Researcher: How does a helical minibinder cover exposed hydrophobic side chains while accommodating the charges around them? That is the problem at this site on adenylyl-sulfate kinase from Gammaproteobacteria.

Target: MVIWLVGMSGAGKTTIGRALYASLKAQRPQTVLVDGDEIRALFRHDQRADAYSLAGRRVNAERIQALCGWLDSQGIDVVCCILSMFQDISDDNRQRFSSYREVFVDVPLSTLISRDNKGLYQSALRGEQNNVVGVDIEYLPPQRPDLVLHNRHEPDDIPGYVARIRQLCGYPSPC

Starting binder: SADPALLEAFEIALRRMERAGLPRVAPEVARLRETFERYEALSPEEQAEFLVELLRVFRRAIRLRRERRRRGRRR

A model of the two together, with the target as the first chain:
């Protein structure tokens, strides 16, 4: 099973993904979390100069797809957190993986800009930072997600999101 | 079957982590490097267990390195 959690920076995909991972790991020891920012940090020695351009983001998405394919081929359940704007990759995931679910963590850009805890969007809006999806790179949301989560950034909502994803994937409820 | 490029990238990443001198994960990194040298000889179950452990240790090492950099910036 590969669970593809997608959304813009700050949408909460990593927070939800970590909670889902912890919930699945408790019952399924062959479970891993693949986070796109962590993978970039891990492979910094092989990183392109244009890593955050549209072309560089495609290379990173293809690398993450290949990693998830390797893990899946070993019978490992994968929770993958990735921004991902490439519909052809998502469509290929459905054919390539043994089982695939795409979960869109949907937050309006205006909310992401107003929250902007790390100053990413404000720096981009001032022209101090390039290659920010939603500012100088157009965000392309997934066309055919299996589940959409409208995240309000309320911590008490996280258990409900995890339960909905587990049900989508056919995992039994926690005891 | 593993992509040869992914295998090489993970081997380089393990060697970099070993050189980074992260005491909290150093024994685990050394053990993973030794196991990785014989990955193809592992049973399928052992290969799966190795990959799970590899990703866990990588995530922990990345967090520890980020924390050390934050402390260094406060100097």
């Amino acid at each position: 099973m590969v669970i593809w959690l997608v959304g813009m920076s700050g949408a909460g995909k990593t927070t939800i993904g970590r909670a889902l991972y912890a919930s699945l790991k408790a019952q399924r020891p062959q479970t891993v979390l693949v986070d796109g920012d962590e993978i970039r940090a891990l492979f910094r020695h092989d990183q392109r100069a244009d890593a955050y351009s549209l072309a560089g983001r495609r290379v990173n998405a293809e690398r993450i797809q290949a990693l998830c394919g390797w893990l899946d081929s070993q019978g490992i359940d994968v929770v993958c957190c990735i921004l991902s704007m490439f519909q052809d990759i998502s469509d290929d995931n459905r054919q390539r993986f043994s089982s695939y679910r795409e979960v869109f963590v949907d937050v309006p850009l205006s909310t992401l800009i107003s929250r902007d805890n790390k100053g990413l969007y404000q720096s981009a809006l001032r022209g101090e930072q390039n290659n920010v999806v939603g500012v100088d790179i157009e965000y392309l949301p997934p066309q055919r997600p299996d589940l959409v989560l409208h995240n309000r950034h309320e911590p008490d909502d996280i258990p409900g999101y995890v339960a909905r994803i587990r049900q989508l994937c056919g995992y039994p409820s926690p005891c | 079957s593993a992509d040869p490029a992914l295998l090489e990238a993970f081997e380089i990443a393990l060697r970099r982590m070993e050189r980074a001198g992260l005491p909290r994960v150093a024994p685990e990194v050394a053990r993973l490097r030794e196991t990785f040298e014989r990955y193809e000889a592992l049973s399928p179950e052992e290969q799966a267990e190795f990959l799970v452990e590899l990703l866990r240790v990588f995530r922990r090492a990345i967090r520890l390195r980020r924390e050390r950099r934050r402390r260094g910036r406060r100097r």

Modeller: The structures are model-generated and the binding effects are predicted from those interfaces, so neither is measured. Each variant is compared with the parent sequence, the best design so far.

Researcher: Binder A48, on helix 3, rests against target I76. What does A48R do?

Modeller: It is predicted to bind far worse, with no reliable placement on the target. Arginine may be too long and polar for this spot.

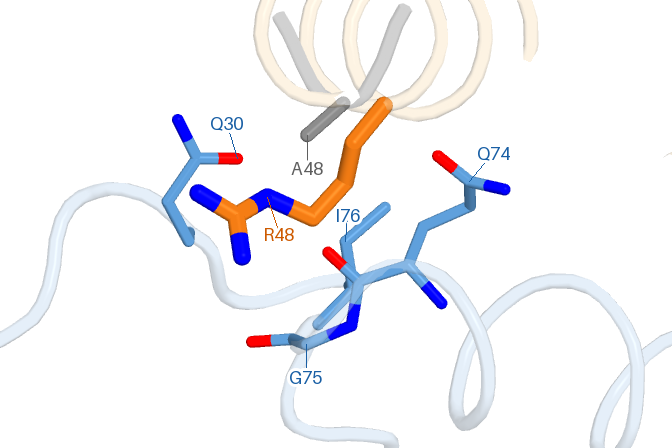
A48R overlaid on the parent pose near target Q74 and I76, with the old side chain gray, the new one orange and target residues blue. The close-ups each come from a single predicted structure, whose polar contacts are dashed; some don't hold up in repeat predictions, and the text doesn't count them.

Researcher: Binder F10, on helix 1, touches target L42, F43, L67 and W70, while F58, on helix 3, meets L42. What about F10Y with F58P?

Modeller: Predicted binding is far worse, and the pose is uncertain. Proline probably disrupts helix 3, although the pair doesn't isolate either replacement.

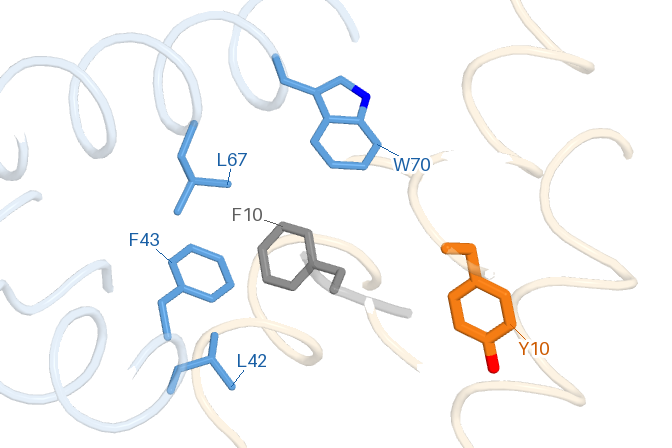
F10Y overlaid on the parent pose, among target L42, F43, L67 and W70.

Researcher: And S1Y, at the binder's tip, where serine makes no lasting contact?

Modeller: That variant is predicted to bind far worse. Y1 makes a backbone hydrogen bond with target S73, and binder R16 shifts from target H45 to R44. These contacts don't clearly explain the loss.

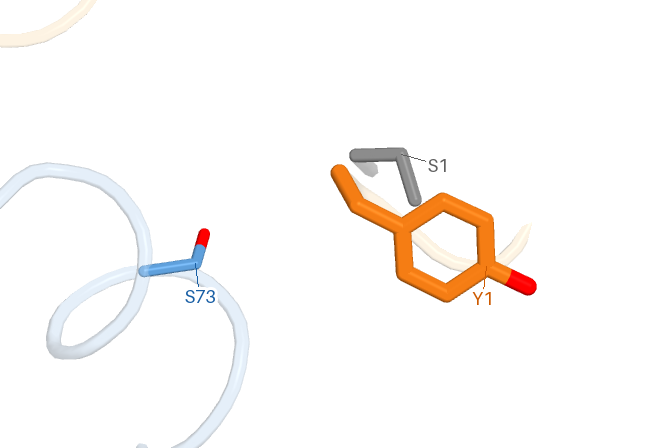
S1Y beside target S73.

Researcher: Binder I62, on helix 3, lies against target E38 and L42. How does I62R fare?

Modeller: Far worse in predicted binding, with no dependable pose. Despite the nearby glutamate, hydrophobic contact with L42 may matter more than charge.

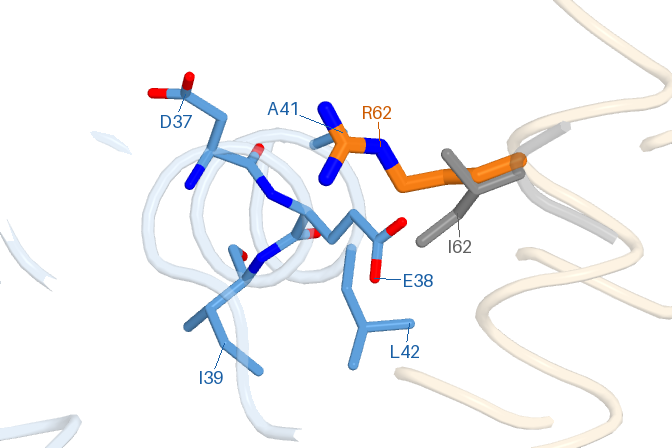
I62R overlaid on the parent pose, near target E38 and L42.

Researcher: What about A48Y with V52F? Both original helix 3 residues touch target I76, and V52 also reaches Q30 and V32.

Modeller: The pair is predicted to bind far worse and cannot be placed confidently. Two aromatic rings plausibly overcrowd this surface.

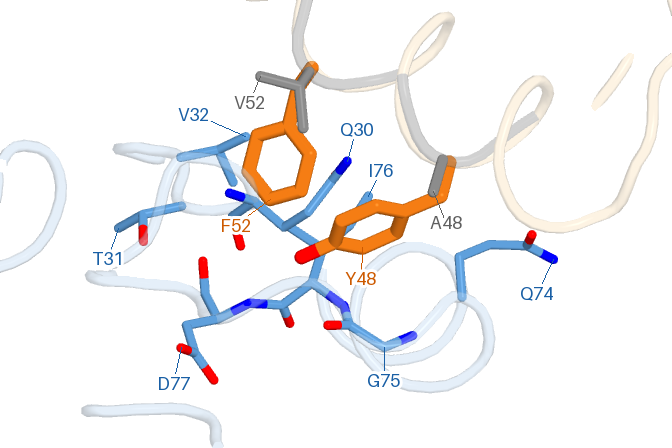
A48Y and V52F overlaid on the parent pose, near target Q30, V32 and I76.

Researcher: Binder R59, on helix 3, touches target L33 and forms a salt bridge with E38, close to target R18. Suppose R59K accompanies A48S, beside target I76?

Modeller: Binding is predicted to be far worse, with the arrangement unresolved. Serine's polarity or lysine's shorter reach could be responsible.

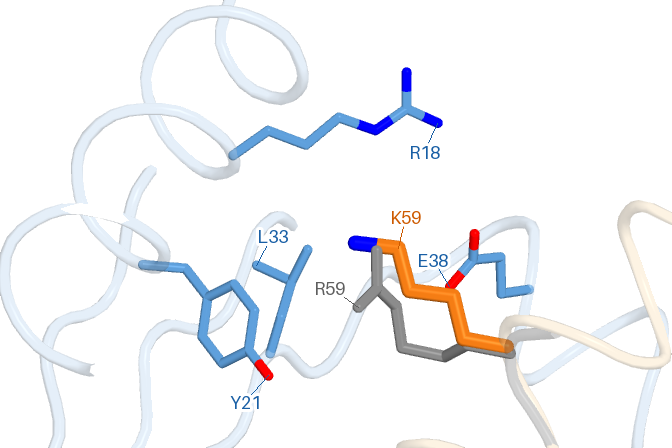
R59K overlaid on the parent pose, near target R18, L33 and E38.

Researcher: Binder E8, on helix 1, has no consistent target partner. What happens with E8D?

Modeller: It is predicted to bind worse. D8 also lacks a partner, and among other shifts, binder F10 loses target F43. Aspartate's lower helix propensity may unsettle helix 1.

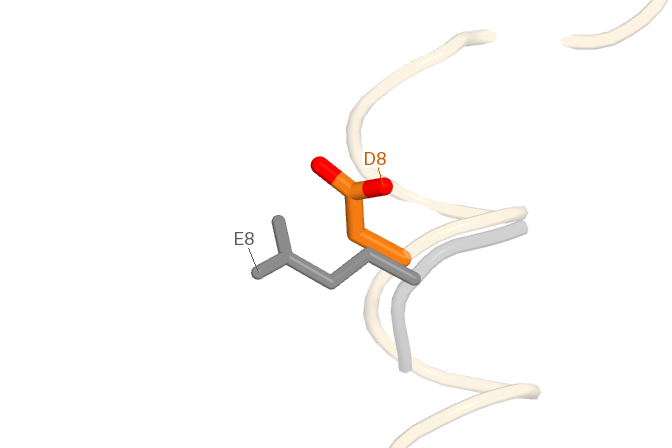
E8D, with no target residue close enough to draw.

Researcher: Binder L51, on helix 3, sits among target W70, L71, Q74 and I76. And L51F?

Modeller: The prediction is far worse binding, without a trustworthy pose. A rigid ring probably fits poorly in the space leucine occupies.

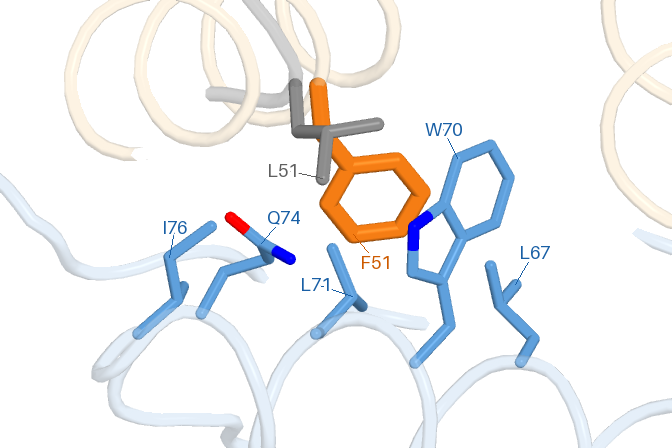
L51F overlaid on the parent pose, among target W70, L71, Q74 and I76.

Researcher: On binder helix 1, A5 has no stable contact and I12 touches target H45. What of A5E with I12T?

Modeller: This variant is predicted to bind far worse, and its placement is unclear. The added charge or the reduced hydrophobic surface might contribute.

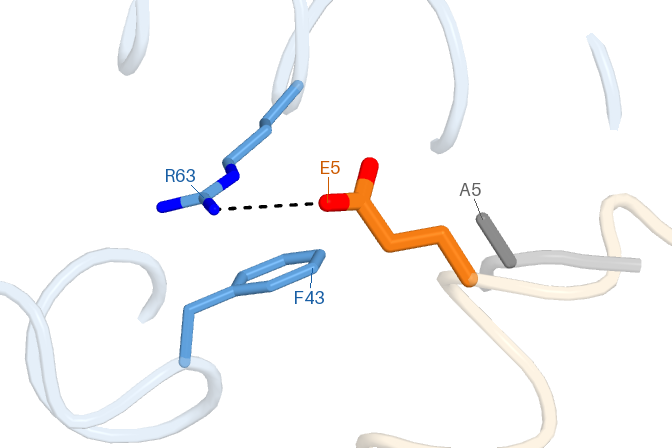
A5E near target F43 and R63.

Researcher: And I12A alone, at that contact with target H45?

Modeller: Predicted binding is again far worse, with no settled pose. Isoleucine's bulk may support the interface edge or the binder's own fold.

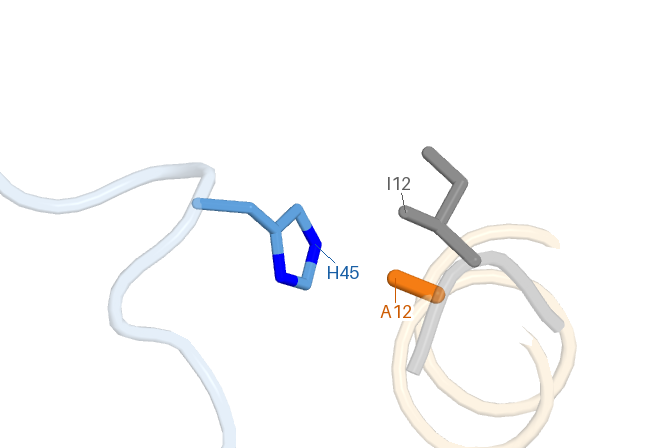
I12A overlaid on the parent pose, beside target H45.

Researcher: Binder L55, on helix 3, meets target V32. What does L55V do?

Modeller: It is predicted to bind better and becomes the parent sequence. V55 still touches V32. The shorter side chain may sit more comfortably against the target's strand, though the contacts don't establish why.

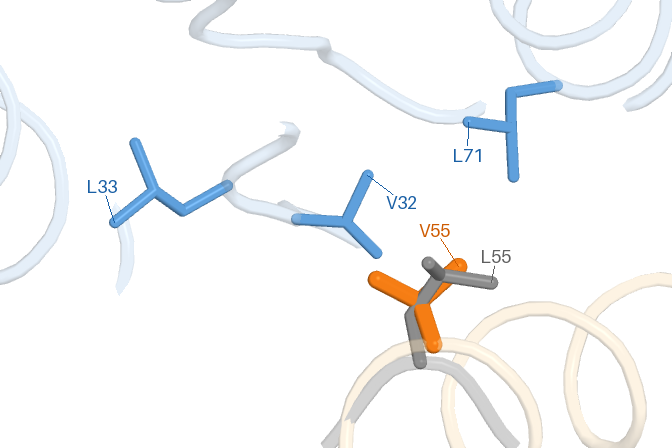
L55V near target V32, L33 and L71.

Researcher: Binder L6, on helix 1, contacts target A66, L67 and W70, and A48 contacts target I76. How about L6I with A48L?

Modeller: Together they are predicted to bind far worse, leaving the pose in doubt. Altered branching at 6 or extra bulk at 48 could spoil the fit.

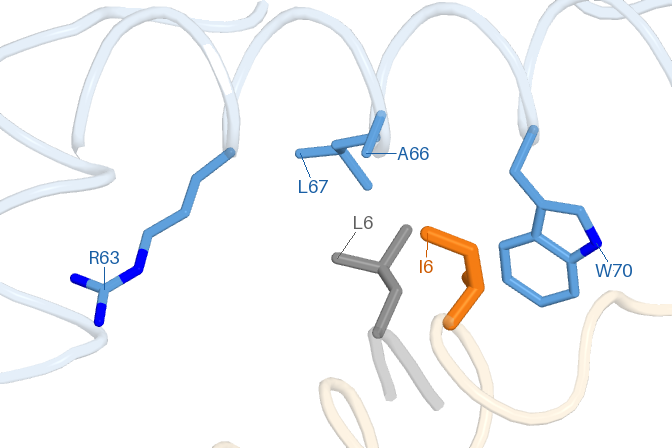
L6I near target A66, L67 and W70.

Researcher: Binder V52 now touches target V32 and I76. What about V52E?

Modeller: Far worse binding is predicted, with no credible placement. Burying a carboxylate against hydrophobic residues is probably costly.

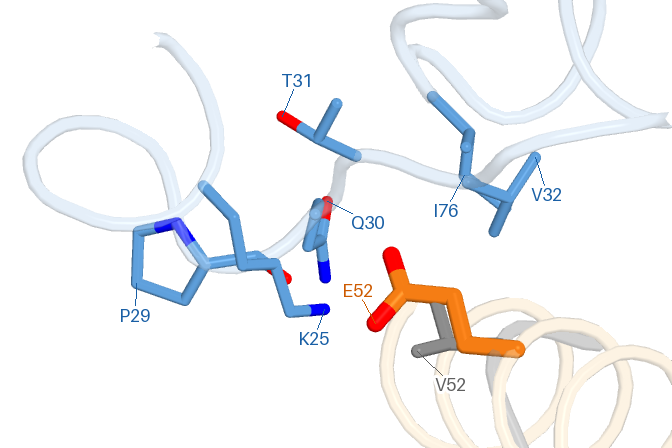
V52E overlaid on the parent pose, near target V32 and I76.

Researcher: Binder R65, on helix 3, only grazes target H45. What follows from R65E?

Modeller: The variant is predicted to bind better, so R65E joins L55V in the parent sequence. E65 forms a salt bridge with target R44, and that attraction likely helps. Binder I62 also gains target A41, although binder R16 approaches the similarly charged R44.

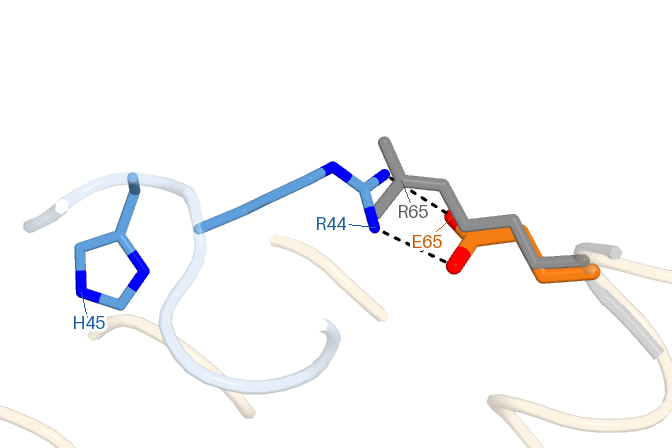
R65E beside target R44 and H45.

Researcher: In this parent sequence, V52 touches target Q30, V32 and I76. How does V52E fare here?

Modeller: It too is predicted to bind far worse, without a reliable pose. The repeat suggests a local mismatch with glutamate.

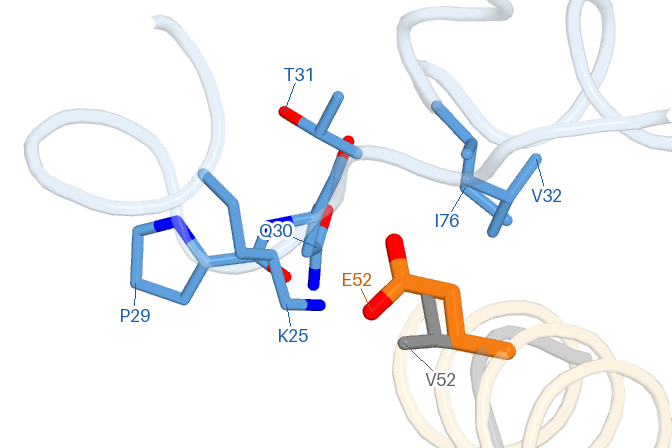
V52E overlaid on the updated parent pose, near target Q30, V32 and I76.

Researcher: Binder A9, on helix 1, rests on target F43. And A9E?

Modeller: Predicted binding is about the same, so the parent sequence stays. E9 keeps F43, hydrogen-bonds to target H45 and forms a salt bridge with target R63. However, binder E65 loses its bridge to R44 and binder V55 loses target L71, perhaps cancelling the gains.

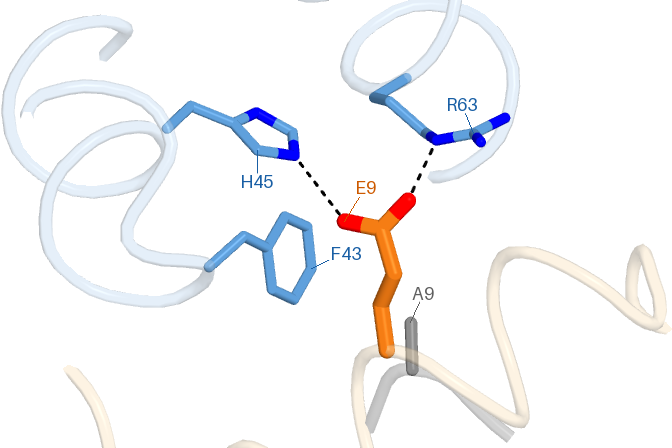
A9E near target F43, H45 and R63.

Researcher: On binder helix 1, F10 contacts target L42, F43, L67 and W70, and A13 contacts L42. What about F10Y with A13E?

Modeller: This pair is predicted to bind better, and both replacements are carried forward. Y10 keeps the same partners, while E13 touches L42 and F43. Binder Q47 gains a hydrogen bond to target Q74, though binder L6, A9 and R16 lose contacts. Tyrosine's acceptability here points to proline as the likelier problem in the earlier pairing.

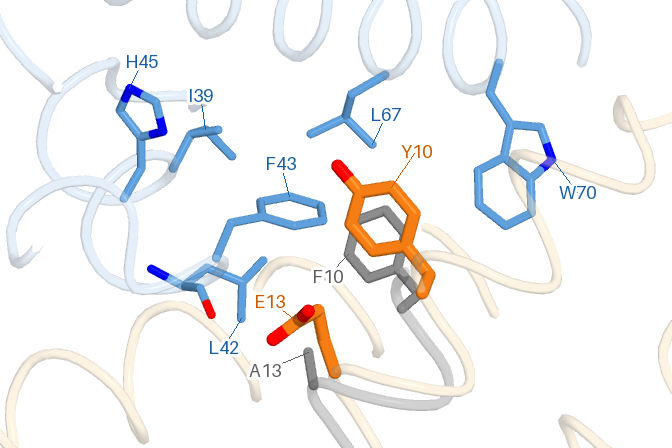
F10Y and A13E near target L42, F43, L67 and W70.

Researcher: With binder E13 against target L42 and F43, what does the reversal E13A do?

Modeller: It is predicted to bind far worse. A13 touches only L42, and the binder's Q47 hydrogen bond and E65 salt bridge disappear. Glutamate thus appears important alongside Y10, perhaps because its methylene groups reach F43.

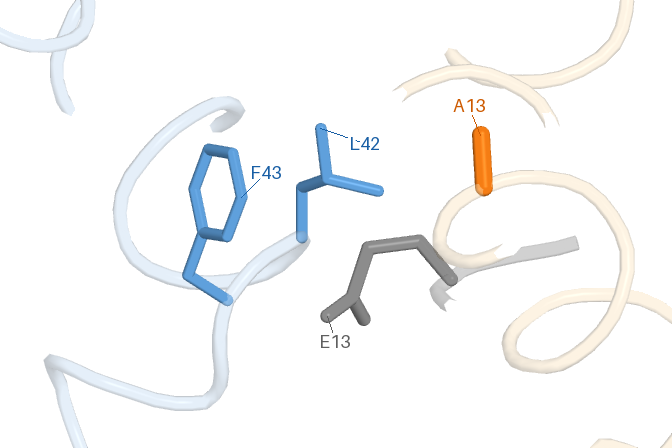
E13A beside target L42 and F43.

Researcher: Which design ranks highest overall?

Modeller: The one carrying F10Y, A13E, L55V and R65E, which has a confidently modelled interface and is predicted to bind far better than the start: SADPALLEAYEIELRRMERAGLPRVAPEVARLRETFERYEALSPEEQAEFLVELVRVFRRAIRLERERRRRGRRR

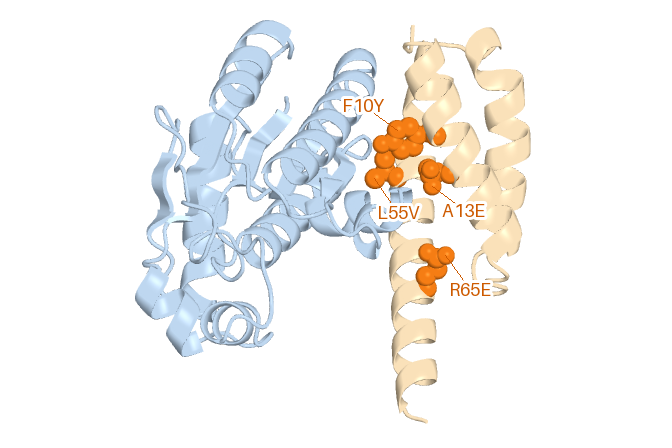
The final complex, with the target pale blue, the binder pale orange and side chains that differ from the start as orange spheres.

Researcher: What does this target want from a binder?

Modeller: The predictions favor a closely fitted hydrophobic center. Binder L6, L7, Y10, Y39 and L51 surround target W70, while binder Y10, F58 and I62 cover target L42. Facing target V32 and I76, compact side chains are preferred: alanine at 48 and valine at 52 and 55.

Toward the edges, they favor glutamate at 65 opposite target R44, glutamate at 13 alongside Y10, and isoleucine over alanine at 12. Binder R59 keeps its salt bridge with target E38, though no variant isolates its value.

They argue against bulk at 48, phenylalanine at 51, glutamate at 52, arginine at 62, tyrosine at 1 and helix-weakening residues. A new polar contact is best judged together with whatever is lost elsewhere.